# Shaping a nanobody against a bacterial acylphosphatase

The target is a bacterial acylphosphatase, a small enzyme that hydrolyses acyl phosphates.

Target sequence: MKKCVHLHIQGLVQGVGFRYFVNKSARQHYLGGWVKNLPDGRVEVMAEGEELELQEFVSAMRKGSRFSTVQNVEVEWLPATNKFNHFQIID

The binder is a 117-residue nanobody, numbered sequentially along its chain.

Starting design: QVQLQESGGGLVQPGGSLRLSCAASGSISSLSYMGWYRQAPGKQRELVAAISSSGYIVYADSVKGRFTISRDNAKNTVYLQMNSLKPEDTAVYYCTAGTFDGIEEYWGQGTQVTVSS

Co-folded model of the target and the binder:
């Protein structure tokens, strides 16, 4: 079943290639959506796809990349919107 | 367990307005979002609008600008204000909610909205 997640990620997650890590992970899980840096130092993600792929994606976000430190991931599930054709990094 | 109770459906002329309400009870602290789906005869159920516990809102393109979702956290109730109603909006409207773990979805019994002259 298709669903959506809205994430806010806290930690050492900007300036370390983290958005590229998110984009790669999202594409590996066949997700549409976007990732962006927030002015307060957090990373915001919107991802849409199959529920099981989203669960794995959220788990990957909690682990982070080798060059980041993820301290917290706030997760909000939402209904699928069917608005996303691909995953992209935005500003 | 969460129970969802819709109200506010009915018959209205094109261009008219209705307000739907959905009250949640039970284990409501587990809910990540509440929202509305609709299903017209012979069609698949489609998302209308949803609001997350943090206040993030999504709308279907077909209702954006005409419908407004809002939430009263003290009453655990969401509202769908439907303005400029069209015959295409005729459907059974279902209140829905999902949990923070992404596993459980709850559904109301539905309320009929009919837009006709």
């Amino acid at each position: 079943m298709k669903k959506c997640v809205h994430l806010h990620i806290q930690g050492l997650v900007q300036g370390v290639g983290f958005r590229y890590f998110v984009n790669k992970s999202a594409r590996q899980h066949y997700l549409g959506g976007w990732v962006k840096n927030l002015p307060d130092g957090r990373v915001e993600v919107m991802a849409e796809g199959e529920e099981l792929e989203l669960q794995e994606f959220v788990s990957a976000m909690r682990k982070g990349s080798r060059f980041s430190t993820v301290q917290n991931v706030e997760v909000e599930w939402l209904p699928a919107t069917n608005k996303f054709n691909h995953f992209q990094i935005i500003d | 367990q969460v129970q969802l109770q819709e109200s506010g459906g009915g018959l209205v002329q094109p261009g008219g307005s209705l307000r739907l309400s959905c009250a949640a009870s039970g284990s409501i602290s587990s809910l990540s979002y509440m929202g509305w789906y609709r299903q017209a005869p012979g069609k698949q159920r489609e998302l209308v609008a949803a609001i997350s516990s943090s206040g993030y809102i999504v709308y279907a393109d077909s209702v954006k600008g005409r419908f407004t979702i809002s939430r009263d956290n003290a009453k655990n109730t969401v509202y769908l204000q439907m303005n400029s109603l069209k015959p295409e909006d005729t459907a059974v409207y279902y209140c829905t909610a999902g949990t923070f773990d992404g596993i459980e979805e709850y559904w109301g019994q539905g309320t009929q909205v009919t837009v006709s002259s």

The site covers the target's strand residues Glu76, Trp77 and Leu78 and the following loop from Pro79 to Lys83, along with Lys3, His6, Met46 and Gln55. All structures and outcomes here are computed, not measured. Mutations always refer to the nanobody, and each mutant is made from the running best and compared with it.

1. What does Ser52Thr/Tyr59Ser do to the starting design? It gives a large predicted gain and becomes the running best. In CDR2, Thr52 keeps serine's hydrogen bond to the target's Glu76 and adds packing against Glu76 and Leu78, plausibly through its extra methyl group. The binder's Val58 also reaches Leu78, while position 59 keeps its backbone bond to the target's Lys83. Neither mutation can take sole credit.

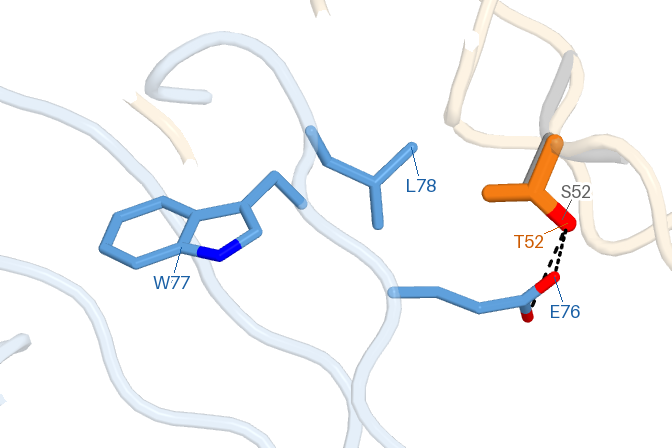
Ser52Thr beside the target's Glu76, Trp77 and Leu78, with the old side chain gray, the new one orange and target residues blue. The close-ups each come from a single predicted structure, whose polar contacts are dashed; some don't hold up in repeat predictions, and the text doesn't count them.

2. How does Ser54Asn/Ile103Ser fare? It is predicted to be strongly deleterious, and the complex cannot be modelled reliably. Ser54 in CDR2 bonds to the target's Glu76 through both backbone and side chain, whereas Ile103 in CDR3 only grazes Lys3 and Glu51. Disturbing the serine seems the likelier cause.

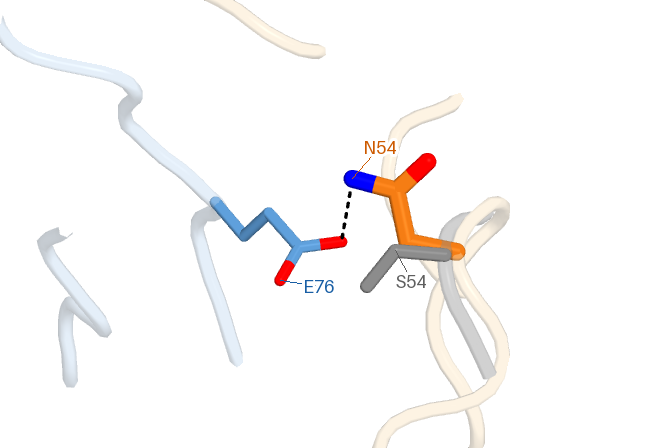
Ser54Asn with the target's Glu76.

3. What about Thr52Ser/Glu105Gln? This mutant scores below the running best. Ser52 still bonds to the target's Glu76, but neither it nor the binder's Val58 packs against Leu78 any longer. In CDR3, neutral Gln105 gives up a salt bridge to the target's Lys3. Either loss could matter.

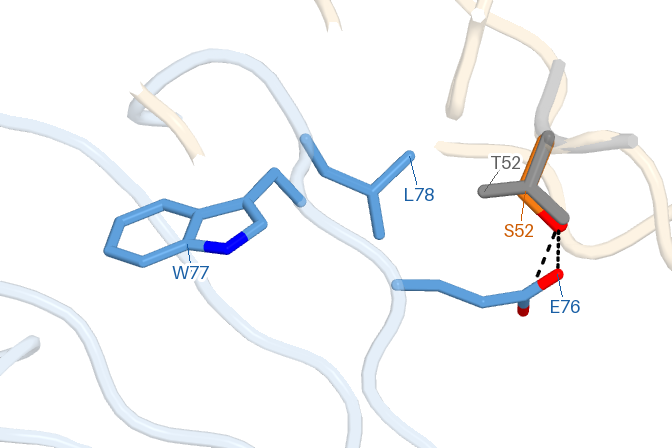
Thr52Ser with the target's Glu76, Trp77 and Leu78.

4. Can Tyr33Arg serve in CDR1? The result is a large predicted loss, with no trustworthy placement of the binder. Tyr33 lies against the target's Trp77, Leu78 and Pro79, a largely nonpolar patch that probably suits an aromatic ring better than a flexible, charged chain.

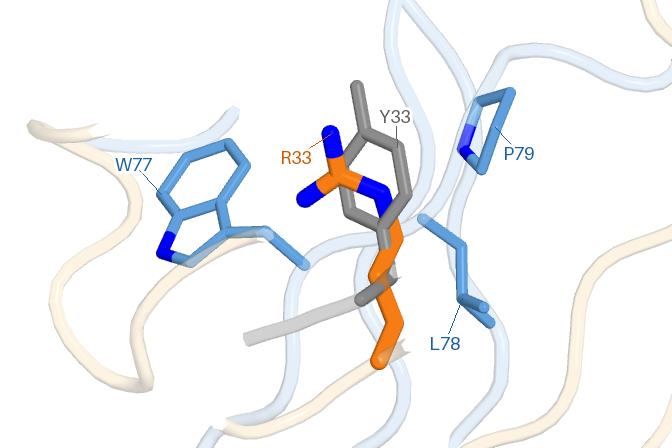
Tyr33Arg with the target's Trp77, Leu78 and Pro79.

5. What happens with Ser54Arg/Tyr56Arg in CDR2? The pair is predicted to impair binding severely, and the docking becomes uncertain. Arginines might seem natural partners for the target's Glu76, but they replace a serine already bonded to it and a ring that rests on His6, Met46 and Leu78.

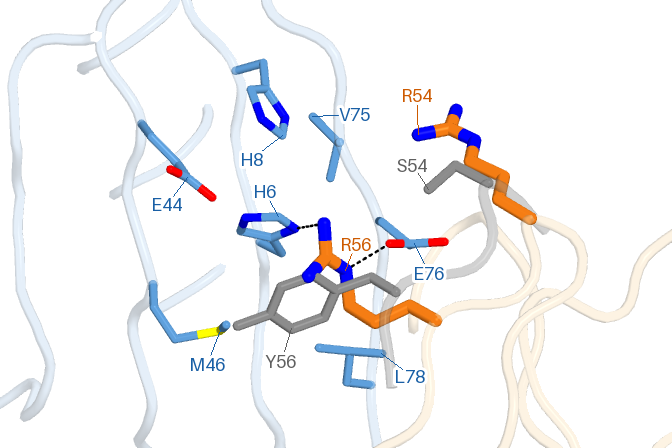
Ser54Arg/Tyr56Arg with target residues including His6, Met46, Glu76 and Leu78.

6. Where does Thr52Asn/Ile103Pro land? It scores far below the running best and yields no dependable structure. Asparagine may fit poorly where threonine meets the target's Glu76 and Leu78. Alternatively, proline may distort CDR3, even though the isoleucine it replaces hardly meets the target.

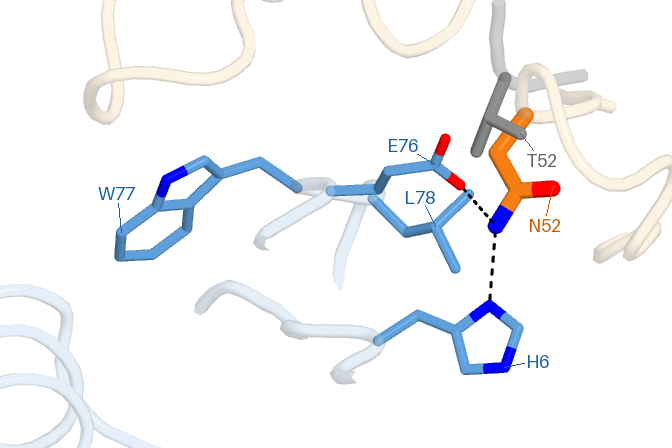
Thr52Asn with the target's His6, Glu76, Trp77 and Leu78.

7. How does the interface respond to Tyr33Pro? The mutation is predicted to be highly deleterious. Proline only brushes the target's Trp77, Leu78 and Pro79. The binder's Ser32 loses its hold on Trp77, and Ser53 its bond to Glu76, although Asp101 gains a backbone bond to Trp77. Nonpolar character alone appears insufficient here.

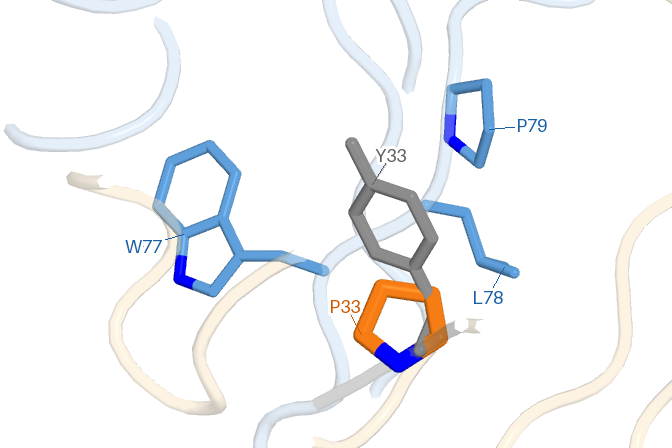
Tyr33Pro with the target's Trp77, Leu78 and Pro79.

8. What comes of Ser53Arg in CDR2? It is predicted to be beneficial and is carried forward. The contacts do not explain why: arginine trades a hydrogen bond to the target's Glu76 for a glancing touch, while the binder's Ser32 stops packing on Trp77 and Glu105 loses its salt bridge to Lys3.

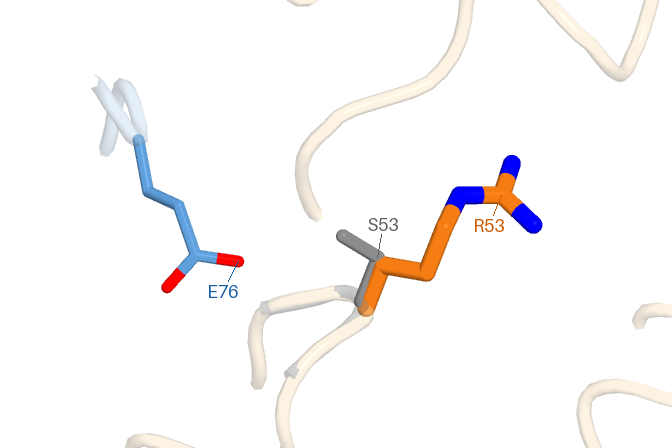
Ser53Arg with the target's Glu76.

9. What is the effect of Ser32Ile/Phe100Ile? A large predicted loss follows. In CDR1, Ile32 packs against the target's Glu76 and Trp77 but cannot make serine's hydrogen bond to the Trp77 backbone. In CDR3, position 100 loses its backbone bond to Trp77, and Asp101 its bond to Gln55. The added packing, including the binder's Leu47 against the target's Thr81, apparently cannot compensate.

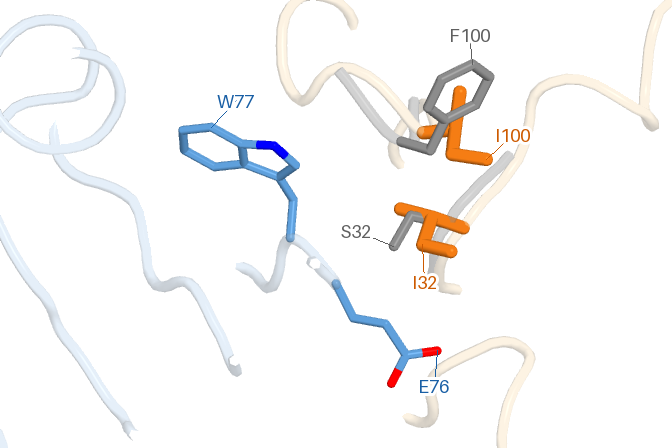
Ser32Ile/Phe100Ile with the target's Glu76 and Trp77.

10. How does Thr52Gln/Ile103Tyr compare? It falls far below the running best, with the binder's position left unresolved. Both side chains grow, so crowding is plausible, either by the target's Glu76 and Leu78 or near its Lys3, Glu51 and Gln55.

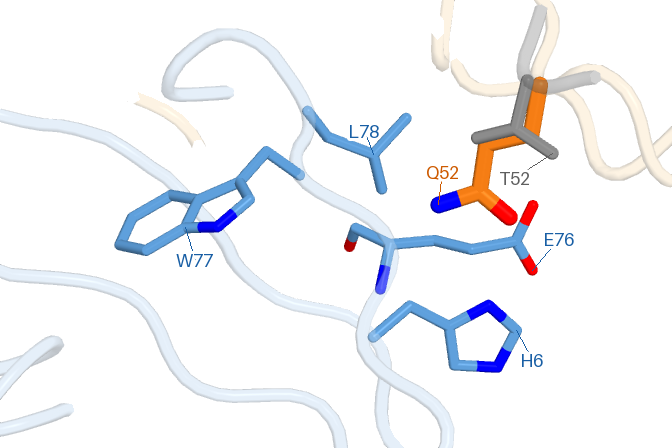
Thr52Gln with the target's His6, Glu76, Trp77 and Leu78.

11. And Tyr33Trp/Thr52Tyr? This pair is predicted to impair binding greatly, and no reliable complex emerges. Both original residues contact the target's Leu78, so two larger rings may compete for space. Whether tryptophan alone would be tolerated remains open.

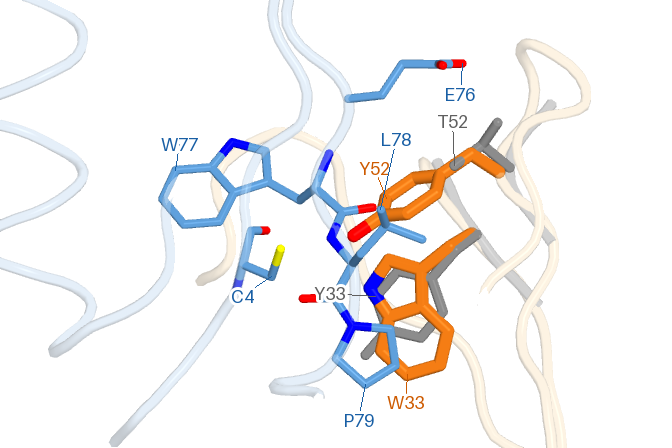
Tyr33Trp/Thr52Tyr laid onto the earlier design's pose, with the target's Cys4 and Glu76 through Pro79.

12. What does Phe100Leu/Ile103Val do in CDR3? It is predicted to improve binding and becomes the running best. Leu100 preserves the backbone bond to the target's Trp77, and Val103 makes a backbone bond to Lys3, which isoleucine only skimmed. The smaller side chains may let the loop settle better, though their contributions cannot be separated.

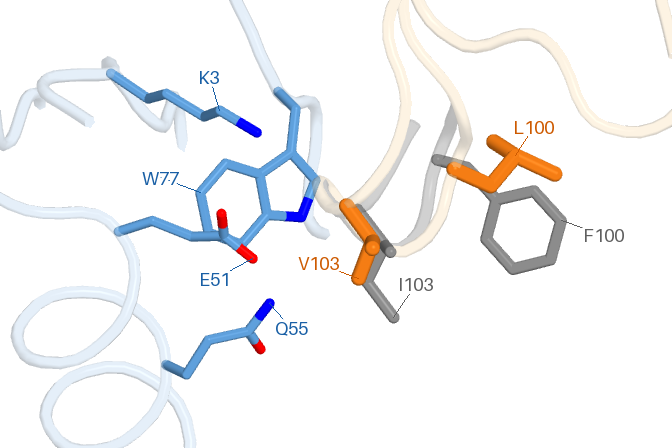
Phe100Leu/Ile103Val with the target's Lys3, Glu51, Gln55 and Trp77.

13. How does Tyr56Arg/Val58Ile turn out? It brings a steep predicted loss. Arg56 forms a hydrogen bond to the target's His6 and a salt bridge to Glu76, but surrenders the ring's packing, and Ile58 keeps Leu78 while losing Thr81. The binder's Tyr37 gains a bond to the target's Ala80 backbone, yet Thr52 leaves Leu78, and Ser54 and Ser59 lose their backbone bonds. The new polar contacts seem a poor exchange.

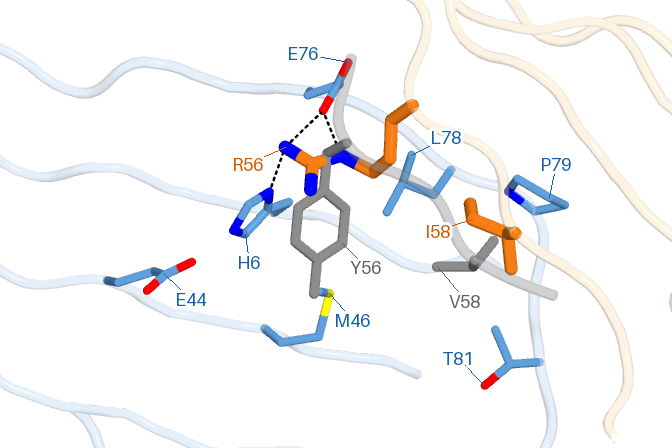
Tyr56Arg/Val58Ile with target residues including His6, Met46, Glu76, Leu78 and Thr81.

14. What follows from Tyr33Ala? The mutant scores far below the running best. Alanine scarcely reaches the target's Trp77 and Leu78 and misses Pro79. The binder's Ser32 and Leu100 also lose their bonds to Trp77, and Val103 its bond to Lys3, suggesting that the ring helps seat the surrounding loops.

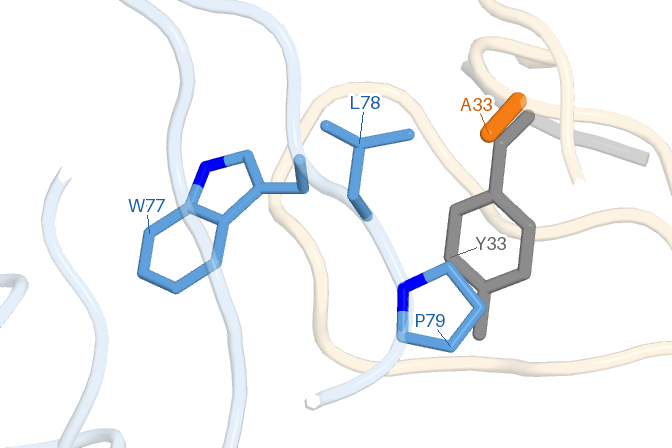
Tyr33Ala with the target's Trp77, Leu78 and Pro79.

15. What does Tyr56Thr change? It is predicted to be deleterious. Threonine bonds to the target's His6 and Glu76 and still packs on His6, but no longer covers Met46 or Leu78. The binder's Ser54, Leu100 and Val103 lose backbone bonds too. As with arginine, polar contacts do not appear to replace the ring.

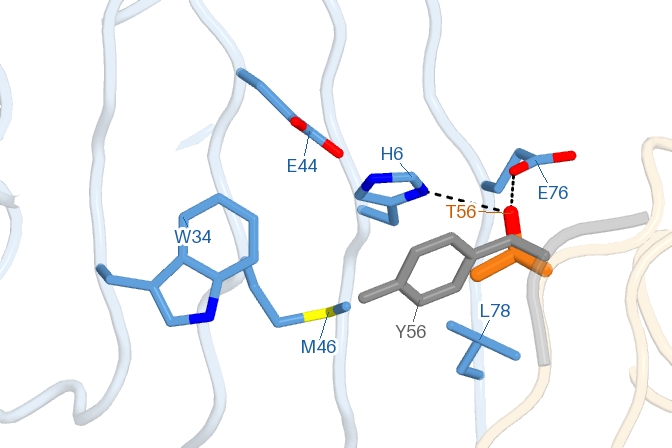
Tyr56Thr with target residues including His6, Met46, Glu76 and Leu78.

16. How does CDR3 take Leu100Lys/Glu105Gly? The outcome is a large predicted loss. Lys100 retains the backbone bond to the target's Trp77, and Glu105 had only a faint contact with Met1 to lose. The binder's Val103 does release the target's Lys3, but the contacts explain little of so large a drop.

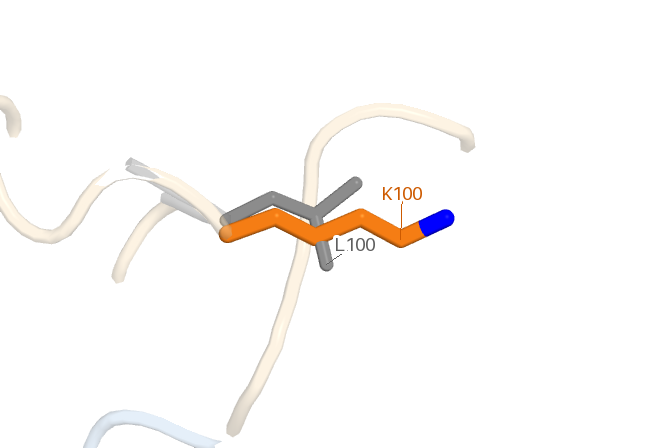
Leu100Lys, with no target residue close enough to be drawn.

17. What about Asp101Leu in CDR3? It is predicted to impair binding. Aspartate's backbone bond to the target's Gln55 gives way to slight contacts with Glu51, Gln55 and Trp77, and the binder's Val103 loses its bond to Lys3. Since both lost bonds involve the backbone, aspartate may help shape the loop.

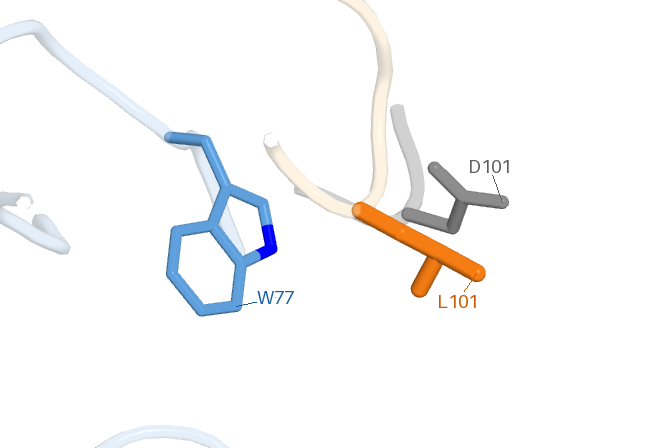
Asp101Leu with the target's Trp77.

The best design overall is mutant 12, which carries Ser52Thr/Ser53Arg/Tyr59Ser/Phe100Leu/Ile103Val. It scores far above the start, and its interface is predicted with confidence.

Final design: QVQLQESGGGLVQPGGSLRLSCAASGSISSLSYMGWYRQAPGKQRELVAAITRSGYIVSADSVKGRFTISRDNAKNTVYLQMNSLKPEDTAVYYCTAGTLDGVEEYWGQGTQVTVSS

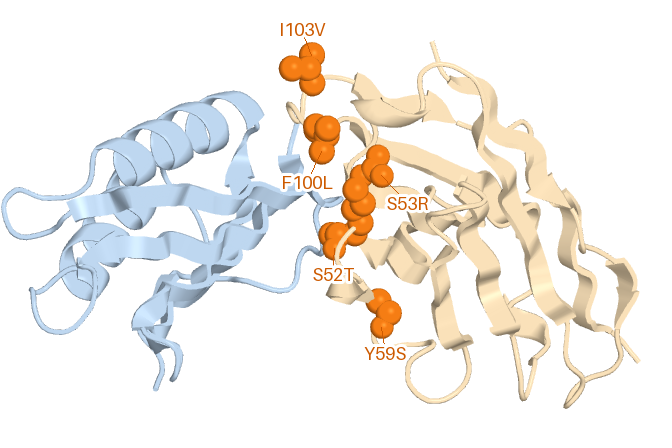
The final complex, with the target pale blue, the binder pale orange and side chains that differ from the start as orange spheres.

The predictions favor two tyrosines at the core of the binder's interface: Tyr33 over the target's Trp77, Leu78 and Pro79, and Tyr56 over His6, Met46 and Leu78. The binder's Tyr37, Leu47, Ala50 and Val58 extend this packing along the target's Leu78, Pro79 and Thr81. Around it, small hydroxyl side chains are preferred, with Thr52 and Ser54 bonding to the target's Glu76 and Ser32 to the Trp77 backbone. Arginine is favored at binder position 53, for reasons that remain unclear.

In CDR3, the predictions favor Leu100, Asp101, Gly102 and Val103, whose backbone bonds to the target's Trp77, Gln55 and Lys3. The binder's Ser59 and Asp61 hold the target's Lys83.

The changes to avoid, by these predictions, are shrinking either core tyrosine or swapping it for arginine, and putting leucine at position 101. Larger side chains at binder positions 32, 52 and 54 also look risky, though they appear only alongside other mutations. A new hydrogen bond or salt bridge is unlikely to pay if it costs the aromatic packing.